# Shaping a minibinder around a helix of a PKD domain-containing protein

The surface this binder covers is mostly one long, largely hydrophobic helix, with a few lysines beyond it, on a PKD domain-containing protein from Brumimicrobium salinarum. The binder is a 91-residue minibinder with five helices. Every structure and every effect on binding described here is computed, not measured.

Target sequence: MKKSKRINSLRTTIFYTMIIFLVACSAKPKADFSWTPLEPKAGEEVSFNNLSIDAKKYSWNLGNMSISDDDNPVHVYESAGEHIIDLTASKGLRSDTKTKTIIITE

Starting binder: SLQDKIDDLAMEVYEKYINDEEEAEKVIEAFLEKNDPKRLEKFRKFLELQKKYNPETEESIKKYKEALRKKFPDEFDDDVMKLLEKLEAQQ

This is the structural model for those sequences.
Amino acid sequence: MKKSKRINSLRTTIFYTMIIFLVACSAKPKADFSWTPLEPKAGEEVSFNNLSIDAKKYSWNLGNMSISDDDNPVHVYESAGEHIIDLTASKGLRSDTKTKTIIITE
Amino acid sequence: SLQDKIDDLAMEVYEKYINDEEEAEKVIEAFLEKNDPKRLEKFRKFLELQKKYNPETEESIKKYKEALRKKFPDEFDDDVMKLLEKLEAQQ
Repeated sequence: MKKSKRINSLRTTIFYTMIIFLVACSAKPKADFSWTPLEPKAGEEVSFNNLSIDAKKYSWNLGNMSISDDDNPVHVYESAGEHIIDLTASKGLRSDTKTKTIIITE
Repeated sequence: SLQDKIDDLAMEVYEKYINDEEEAEKVIEAFLEKNDPKRLEKFRKFLELQKKYNPETEESIKKYKEALRKKFPDEFDDDVMKLLEKLEAQQ
């Protein structure tokens, strides 16, 4: 066991780059989405269309603490205004997040 | 799928071979030779780059990381480099 603190730190970094290379050789997920209706009103159902590629799992933040793991969630916004939507598309250790703002009218 | 098997291998290597880089390399090469020879060829070029820079100092590690981003931009993008920084901070 002849390891200095400097050698261990450098070897750990080198080791991490090897792991990263191995998992990153596949196509990277690319998150994207749209919704209908394009100009939704408060109280209307909004259907989100998942347009992501090279992903296997999805996580949505639809605003106001509304979280979904569905591929294509349906959501109702009770209040008008701007709501920030995050879609995270993932495969293994890799992921991508797309952020859009939906404007809900009265 | 093949990517699922590669992800499983990556977790196994991380858990079992973190202190045995030579064995980690051998395990990865054996898997890729059997399952993805095209990726094996790219992995060997990655290892050549690593040996060329022979990172032994903070400065040489920085140059190594810059070379990785230049030579392997799809694998070592901004998100991955942030992950690497988090992993380094846990040391």

Each candidate is built from the best design so far, the template, and is compared with it. Replacements are always in the binder.

## The aromatic side of the target helix

The first candidate combines Val13Tyr, Tyr14Leu and Glu25Thr. Val13 rests against target Phe15 and Ile19, Tyr14 against target Tyr16, and Glu25 against target Met18. It is predicted to bind worse. No reliable placement emerges, so crowding by the larger ring at position 13 is only a guess.

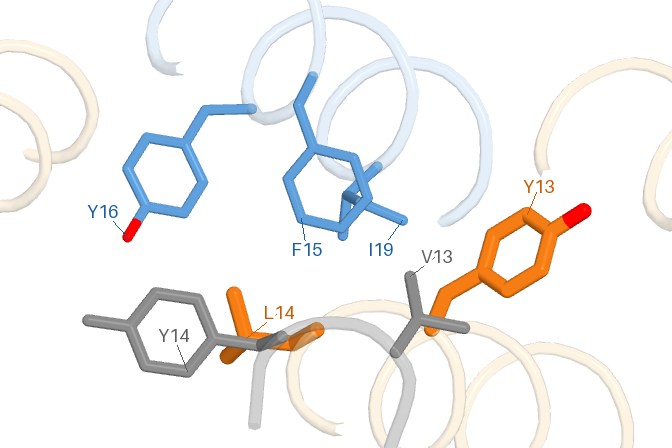
Tyr14Leu and Val13Tyr beside target Phe15, Tyr16 and Ile19, with old side chains gray, new ones orange and target residues blue. Throughout, dashed lines are the polar contacts of just the one model drawn; the text goes by what most predictions agree on, which may be fewer bonds.

Next come Asp4Leu, Tyr17Phe, Lys65Met and Asp79Gln. Asp4 and Asp79 form salt bridges with target Lys56 and Lys28, while Tyr17 and Lys65 graze target Phe15 and Thr13, respectively. Predicted affinity hardly moves, and the template stays. Phe17 settles against target Arg11, Ile14, Phe15 and Met18, and Gln79 hydrogen-bonds to target Ser95, but these gains may only offset the lost salt bridges.

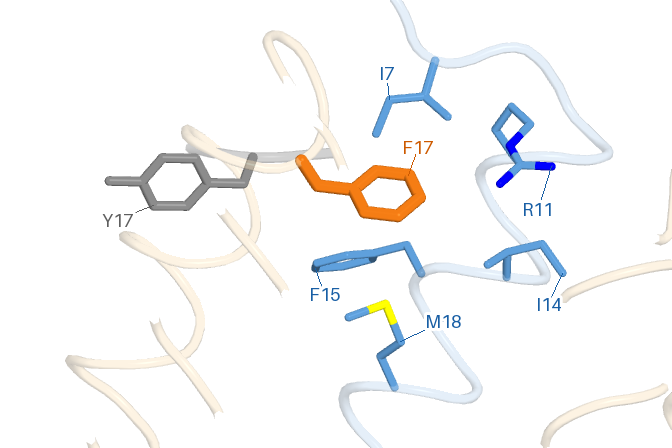
Tyr17Phe among target Arg11, Ile14, Phe15 and Met18, with the old binder laid onto the new pose.

Tyr14His changes only the ring that leans on target Tyr16. Binding is predicted to be about the same, and the replacement is not kept. Histidine preserves the contact and adds a hydrogen bond to it, perhaps making up for its smaller, more polar surface.

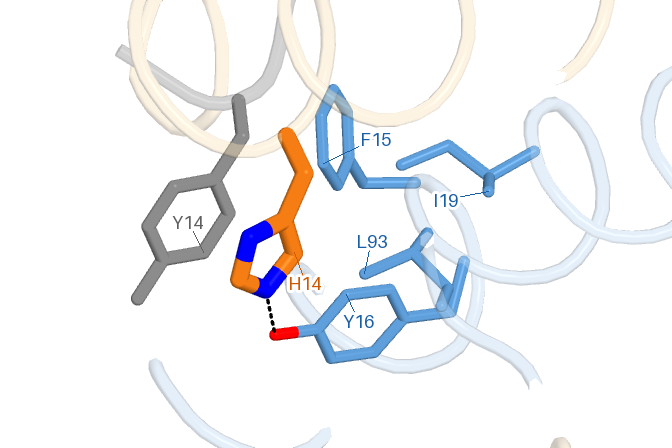
Tyr14His near target Phe15, Tyr16, Ile19 and Leu93.

Ile18Pro alters a loop residue lying against target Phe15. It is expected to enhance affinity and enters the template. Proline keeps that contact, while binder Glu21 gains target Met18 and binder Gln3 reaches target Cys25 and the Leu22 backbone. Because proline restricts the backbone, it may hold the loop in a shape that seats the neighbouring helices better.

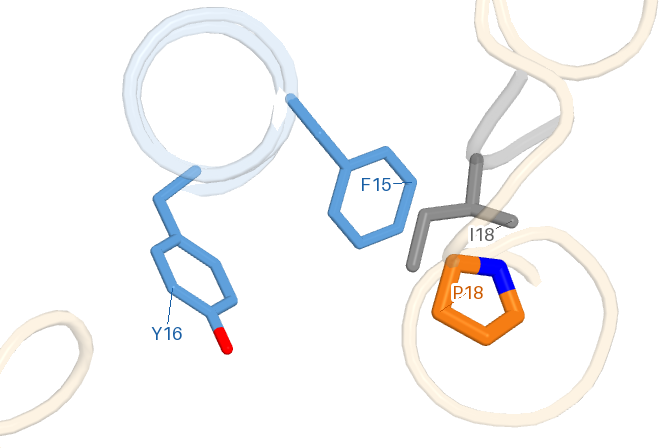
Ile18Pro beside target Phe15 and Tyr16.

## Along the flanks of the target helix

Glu25Lys, Arg39His, Asp79Ala and Glu88Gln are tried together. Glu25 touches target Met18, Arg39 lies on target Phe21, Asp79 brushes target Lys28 and Arg94, and Glu88 hydrogen-bonds to target Thr13. The set is expected to reduce affinity. The complex is too uncertain to read, though removing acidic groups could be unfavorable near so many basic target residues.

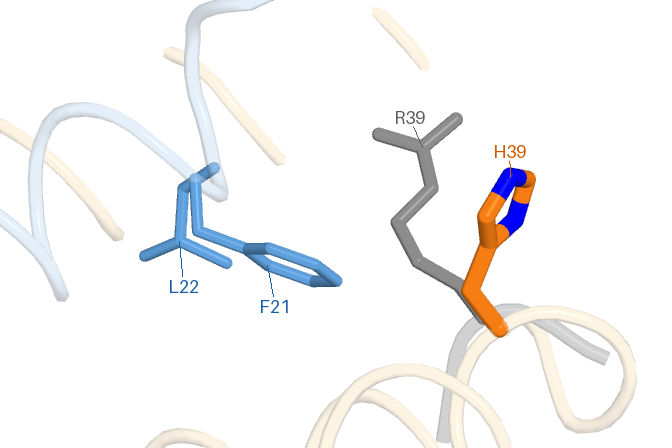
Arg39His near target Phe21 and Leu22, with the candidate laid onto the earlier design's pose.

Met11Ala, Glu25Asn and Gln50His replace side chains that contact target Leu93, Met18 and Ile14, respectively. This candidate is predicted to bind far worse. It has no dependable pose to explain the drop, and none of the replacements can be blamed individually.

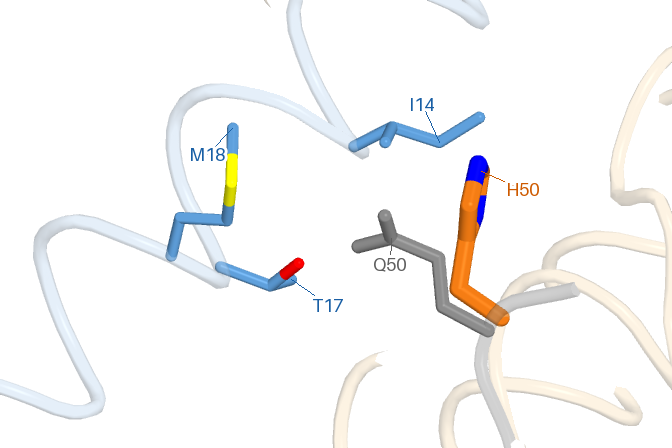
Gln50His near target Ile14, Thr17 and Met18, with the candidate laid onto the earlier design's pose.

Leu87Asn puts an amide where leucine covers target Tyr16 and Ile20. The prediction is weaker binding. Asparagine retains only Tyr16, and distant contacts from binder Gln3 and Asp7 also disappear. This patch probably needs a nonpolar side chain that can span both target residues.

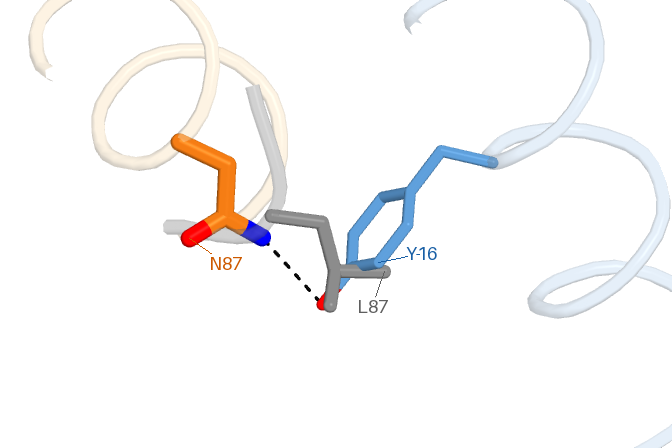
Leu87Asn beside target Tyr16, with the old binder laid onto the new pose.

## The arginine end of the target helix

Glu56Asp shortens a loop side chain that only skims target Leu10. Affinity is expected to stay level, so the template is unchanged. Aspartate is just as marginal a contact, and the loss of a hydrogen bond from binder Gln91 to target Tyr16 seems to matter little.

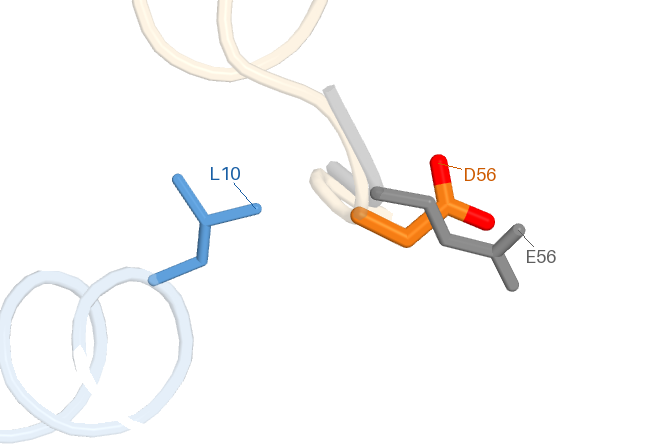
Glu56Asp near target Leu10.

Glu56Asp returns alongside Glu21Pro, Glu48Ala and Val80Asn. Glu21 pairs with target Arg11 and touches Phe15 and Met18, Glu48 has no lasting partner, and Val80 sits against target Ile20 and Ala24. The candidate is predicted to bind better and becomes the template.

Pro21 now lies against target Arg11, which also gains a salt bridge from binder Glu22 and a hydrogen bond with the binder's Asn19 backbone. The Asp56 backbone bonds to target Arg6, and Asn80 to target Arg94 and the Ala24 backbone. Better engagement of these arginines plausibly helps, although no single replacement can take the credit.

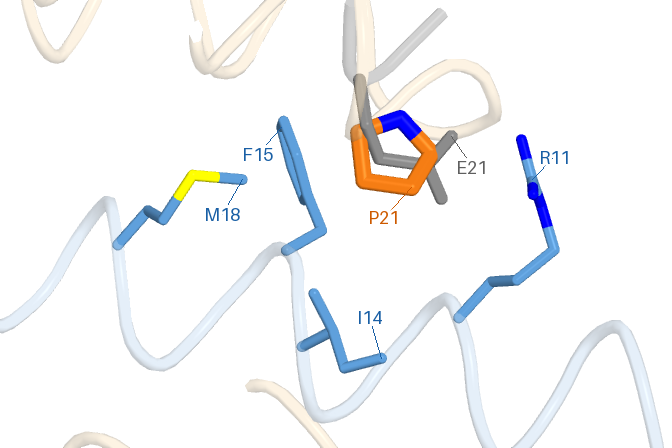
Glu21Pro beside target Arg11, Ile14, Phe15 and Met18.

## The hydrophobic centre and the adjoining strands

Phe43Met swaps the ring lying on target Met18 and Phe21 for a flexible chain. No real change in affinity is predicted, and phenylalanine stays. Methionine holds the same partners, and binder Leu47 also reaches target Met18, suggesting that hydrophobic bulk matters here more than aromaticity.

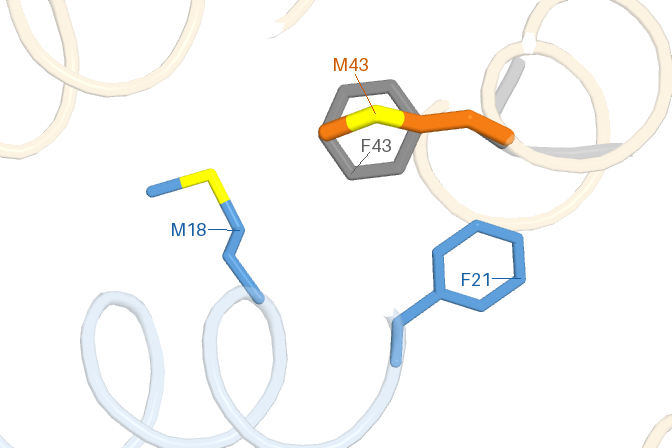
Phe43Met against target Met18 and Phe21.

The next replacements are Gln3Glu, Asp74Lys and Leu84Gly. Gln3 touches target Cys25 and hydrogen-bonds to Ser26 and the Leu22 backbone. Asp74 has no regular partner, and Leu84 covers target Tyr16, Thr17 and Ile20. Together they are expected to enhance affinity, and all are carried forward.

Glu3 bonds to the target's Ala27 backbone, both it and binder Asp7 form salt bridges with target Lys91, and binder Asp4 pairs with target Lys56. Lys74 stays out of the interface, and Gly84 gives up most of leucine's packing. The acidic cluster may outweigh that loss.

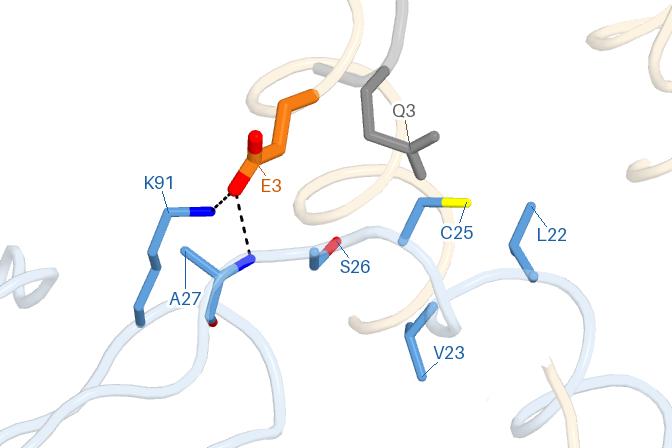
Gln3Glu near target Leu22, Cys25, Ser26, Ala27 and Lys91.

Glu3Asn, Asp7Asn and Phe46Met change the acids paired with target Lys91 and the ring spanning target Thr17, Met18 and Phe21. Predicted binding worsens. Met46 keeps the ring's partners and Asn7 still bonds to target Ser26, but neither amide can form a salt bridge. Lost charge is a likely cause, even though binder Asp4 picks up target Lys91.

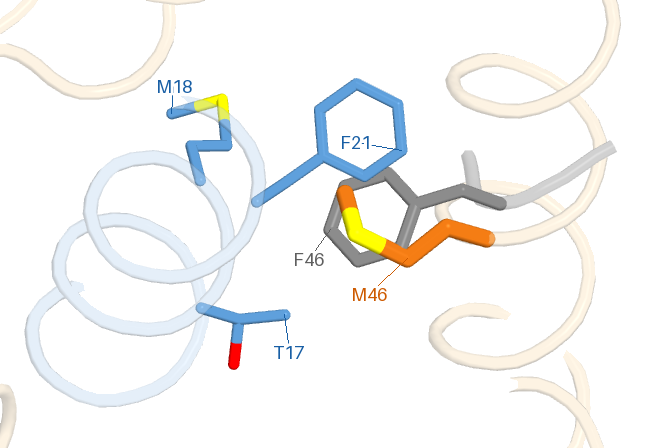
Phe46Met against target Thr17, Met18 and Phe21.

## The edges of the interface

In the candidate with Ile6Leu, Glu22Arg and Gln91Trp, the old residues respectively rest on target Leu22, pair with Arg11 and graze Tyr16. It is predicted to bind worse. Trp91 gains packing and a hydrogen bond with target Tyr16, but Leu6 scarcely reaches its partner and Arg22 has none. Placing a positive charge near target Arg11 probably contributes.

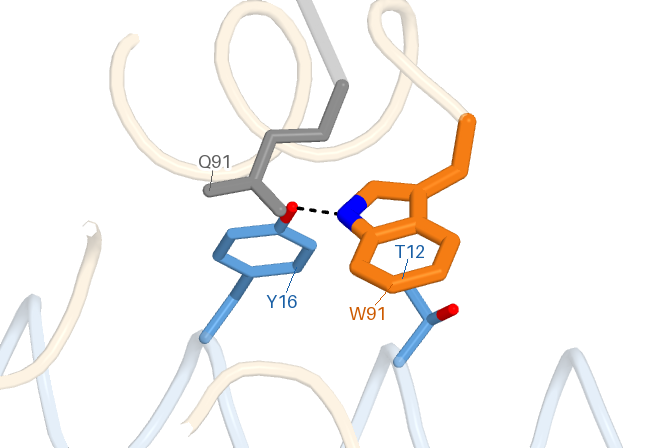
Gln91Trp near target Thr12 and Tyr16, with the old binder laid onto the new pose.

Glu3Lys, Pro21Ser and Tyr64Met follow. Glu3 pairs with target Lys91, Pro21 nestles among target Arg11, Ile14 and Phe15, and Tyr64 covers target Thr13 and hydrogen-bonds to Thr17. Reduced affinity is expected. Lys3 and Met64 make only glancing contacts, Ser21 keeps just target Phe15, and binder Asn19 and Glu22 lose their bonds to target Arg11. Any of these losses could be responsible.

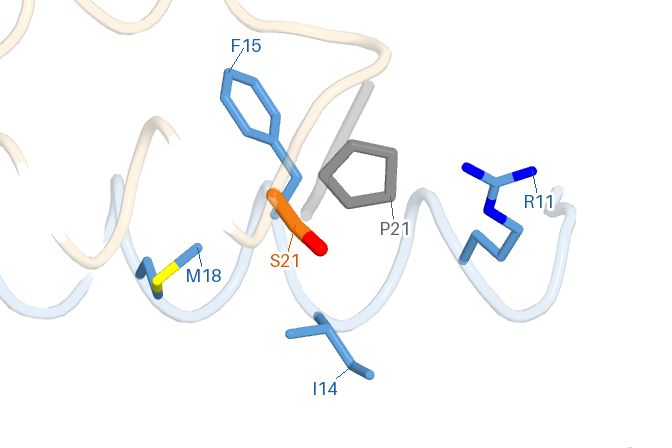
Pro21Ser beside target Arg11, Ile14, Phe15 and Met18.

## The binder's loops and last helix

Pro55Lys, Phe76His and Lys86Gly replace a proline on target Leu10 and Thr13, a ring among target Thr17, Ile20 and Phe21, and a lysine bonded to target Ser95. The model predicts worse binding. The binder shifts, and none of the new residues holds a stable contact, which suggests that at least one of the originals helps set its position.

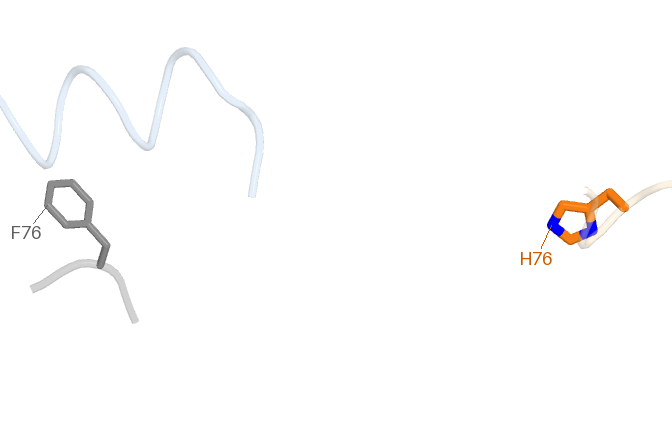
Phe76His, with the old binder laid onto the new pose and no target residue close enough to draw.

Another candidate carries Glu22Ser, Glu25Asp, Glu75His and Phe76Asn. Glu22 pairs with target Arg11, Glu25 touches target Met18, Glu75 lies along target Phe21 and Ala24, and Phe76 fills the patch just described. These replacements are expected to reduce affinity. Ser22 and Asn76 disengage, and Asp25 hardly reaches its partner. His75 takes over target Thr17, Ile20 and Phe21, apparently without making up for the lost phenyl ring and salt bridge.

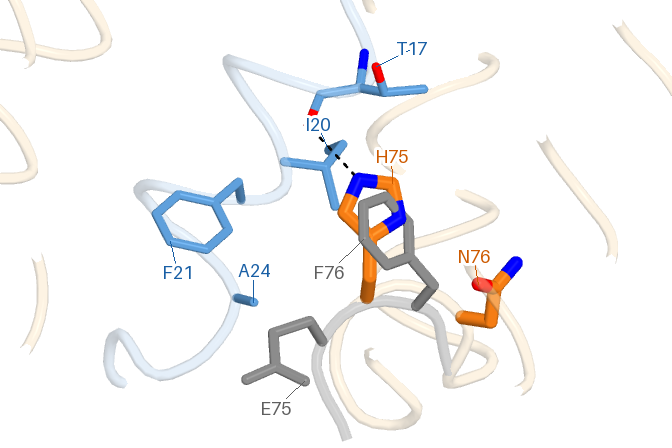
Glu75His and Phe76Asn near target Thr17, Ile20, Phe21 and Ala24.

Asp56Ser, Leu68Met, Leu83Tyr and Glu88Met come next. Asp56 pairs with target Arg6 and touches Leu10, while Leu68 meets target Thr17, Leu83 target Arg94, and Glu88 target Thr12 and Tyr16. Binding is predicted to weaken. Tyr83 adds a hydrogen bond to the target's Leu93 backbone and Met88 keeps its neighbours, but Ser56 and Met68 lose their hold, which may be the greater effect.

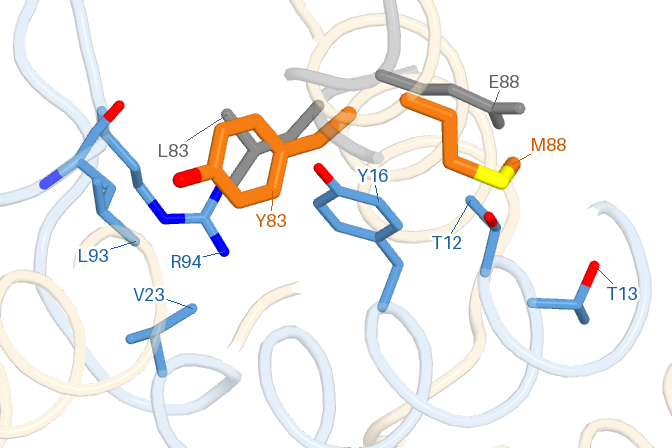
Leu83Tyr and Glu88Met near target Thr12, Tyr16, Leu93 and Arg94.

## The first binder helix and its neighbours

Asp7Glu is combined with Arg39Lys and Phe46Glu. Asp7 engages target Ser26, Lys91 and Gly92, Arg39 lies on target Phe21, and Phe46 spans target Thr17, Met18 and Phe21. The expected effect is lower affinity. Glu7 keeps only target Lys91, Lys39 adds target Leu22, and Glu46 hydrogen-bonds to target Thr17 but leaves Met18. A carboxylate in that greasy centre is probably costly to strip of water.

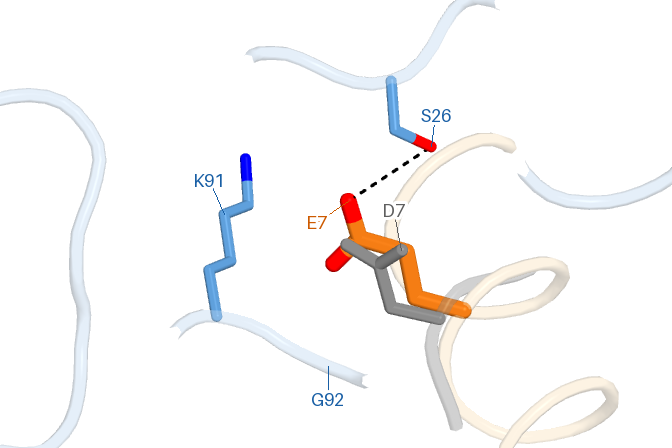
Asp7Glu beside target Ser26, Lys91 and Gly92.

Tyr14Leu, Pro21Glu and Glu88Arg alter a ring on target Tyr16 and Leu93, the proline against target Arg11, Ile14 and Phe15, and an acid along target Thr12 and Tyr16. This candidate is predicted to bind worse. Leu14 adds target Phe15 and Ile19, and Arg88 keeps the old partners. Glu21 makes only faint contacts, however, and binder Glu22 loses its salt bridge, as it does alongside Ser21. Proline may therefore organize this corner.

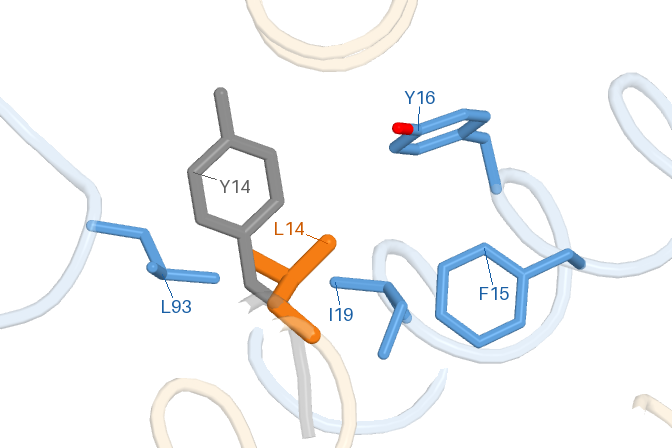
Tyr14Leu among target Phe15, Tyr16, Ile19 and Leu93.

## The whole interface

The best design is the template completed by Gln3Glu, Asp74Lys and Leu84Gly, which also carries Ile18Pro, Glu21Pro, Glu48Ala, Glu56Asp and Val80Asn. It is predicted to bind far better than the starting binder, and its interface is modelled with confidence.

Final binder: SLEDKIDDLAMEVYEKYPNDPEEAEKVIEAFLEKNDPKRLEKFRKFLALQKKYNPDTEESIKKYKEALRKKFPKEFDDDNMKLGEKLEAQQ

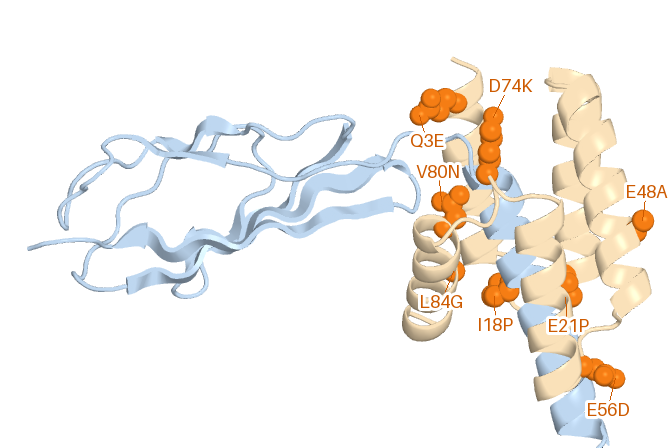
The final complex, with the target pale blue, the binder pale orange and side chains that differ from the start as orange spheres.

The predictions favor a hydrophobic cradle for the target helix. Binder Ile6, Leu9, Val13 and Ile28 together cover target Phe15, Met18, Ile19 and Leu22. Binder Phe43, Phe46, Tyr64, Leu68 and Phe76 enclose target Thr17, Met18, Ile20 and Phe21, and binder Leu87 covers target Tyr16. Single replacements support proline at binder position 18 and leucine over asparagine at 87, while histidine at 14 and methionine at 43 are tolerated.

Around the cradle, the predictions favor acids facing the target's basic residues: Glu3 and Asp7 for target Lys91, Asp4 for target Lys56, Glu22 for target Arg11, and Asp56 for target Arg6, with binder Pro21 beside that Arg11. They argue against neutralizing or reversing the acids at binder positions 3, 7 and 22, and against polar side chains at 46, 76 or 87. Every candidate that replaces binder Glu25 is also predicted to bind worse. Apart from the single replacements, these preferences rest on combined changes, so they are firmer as a pattern than at any one position.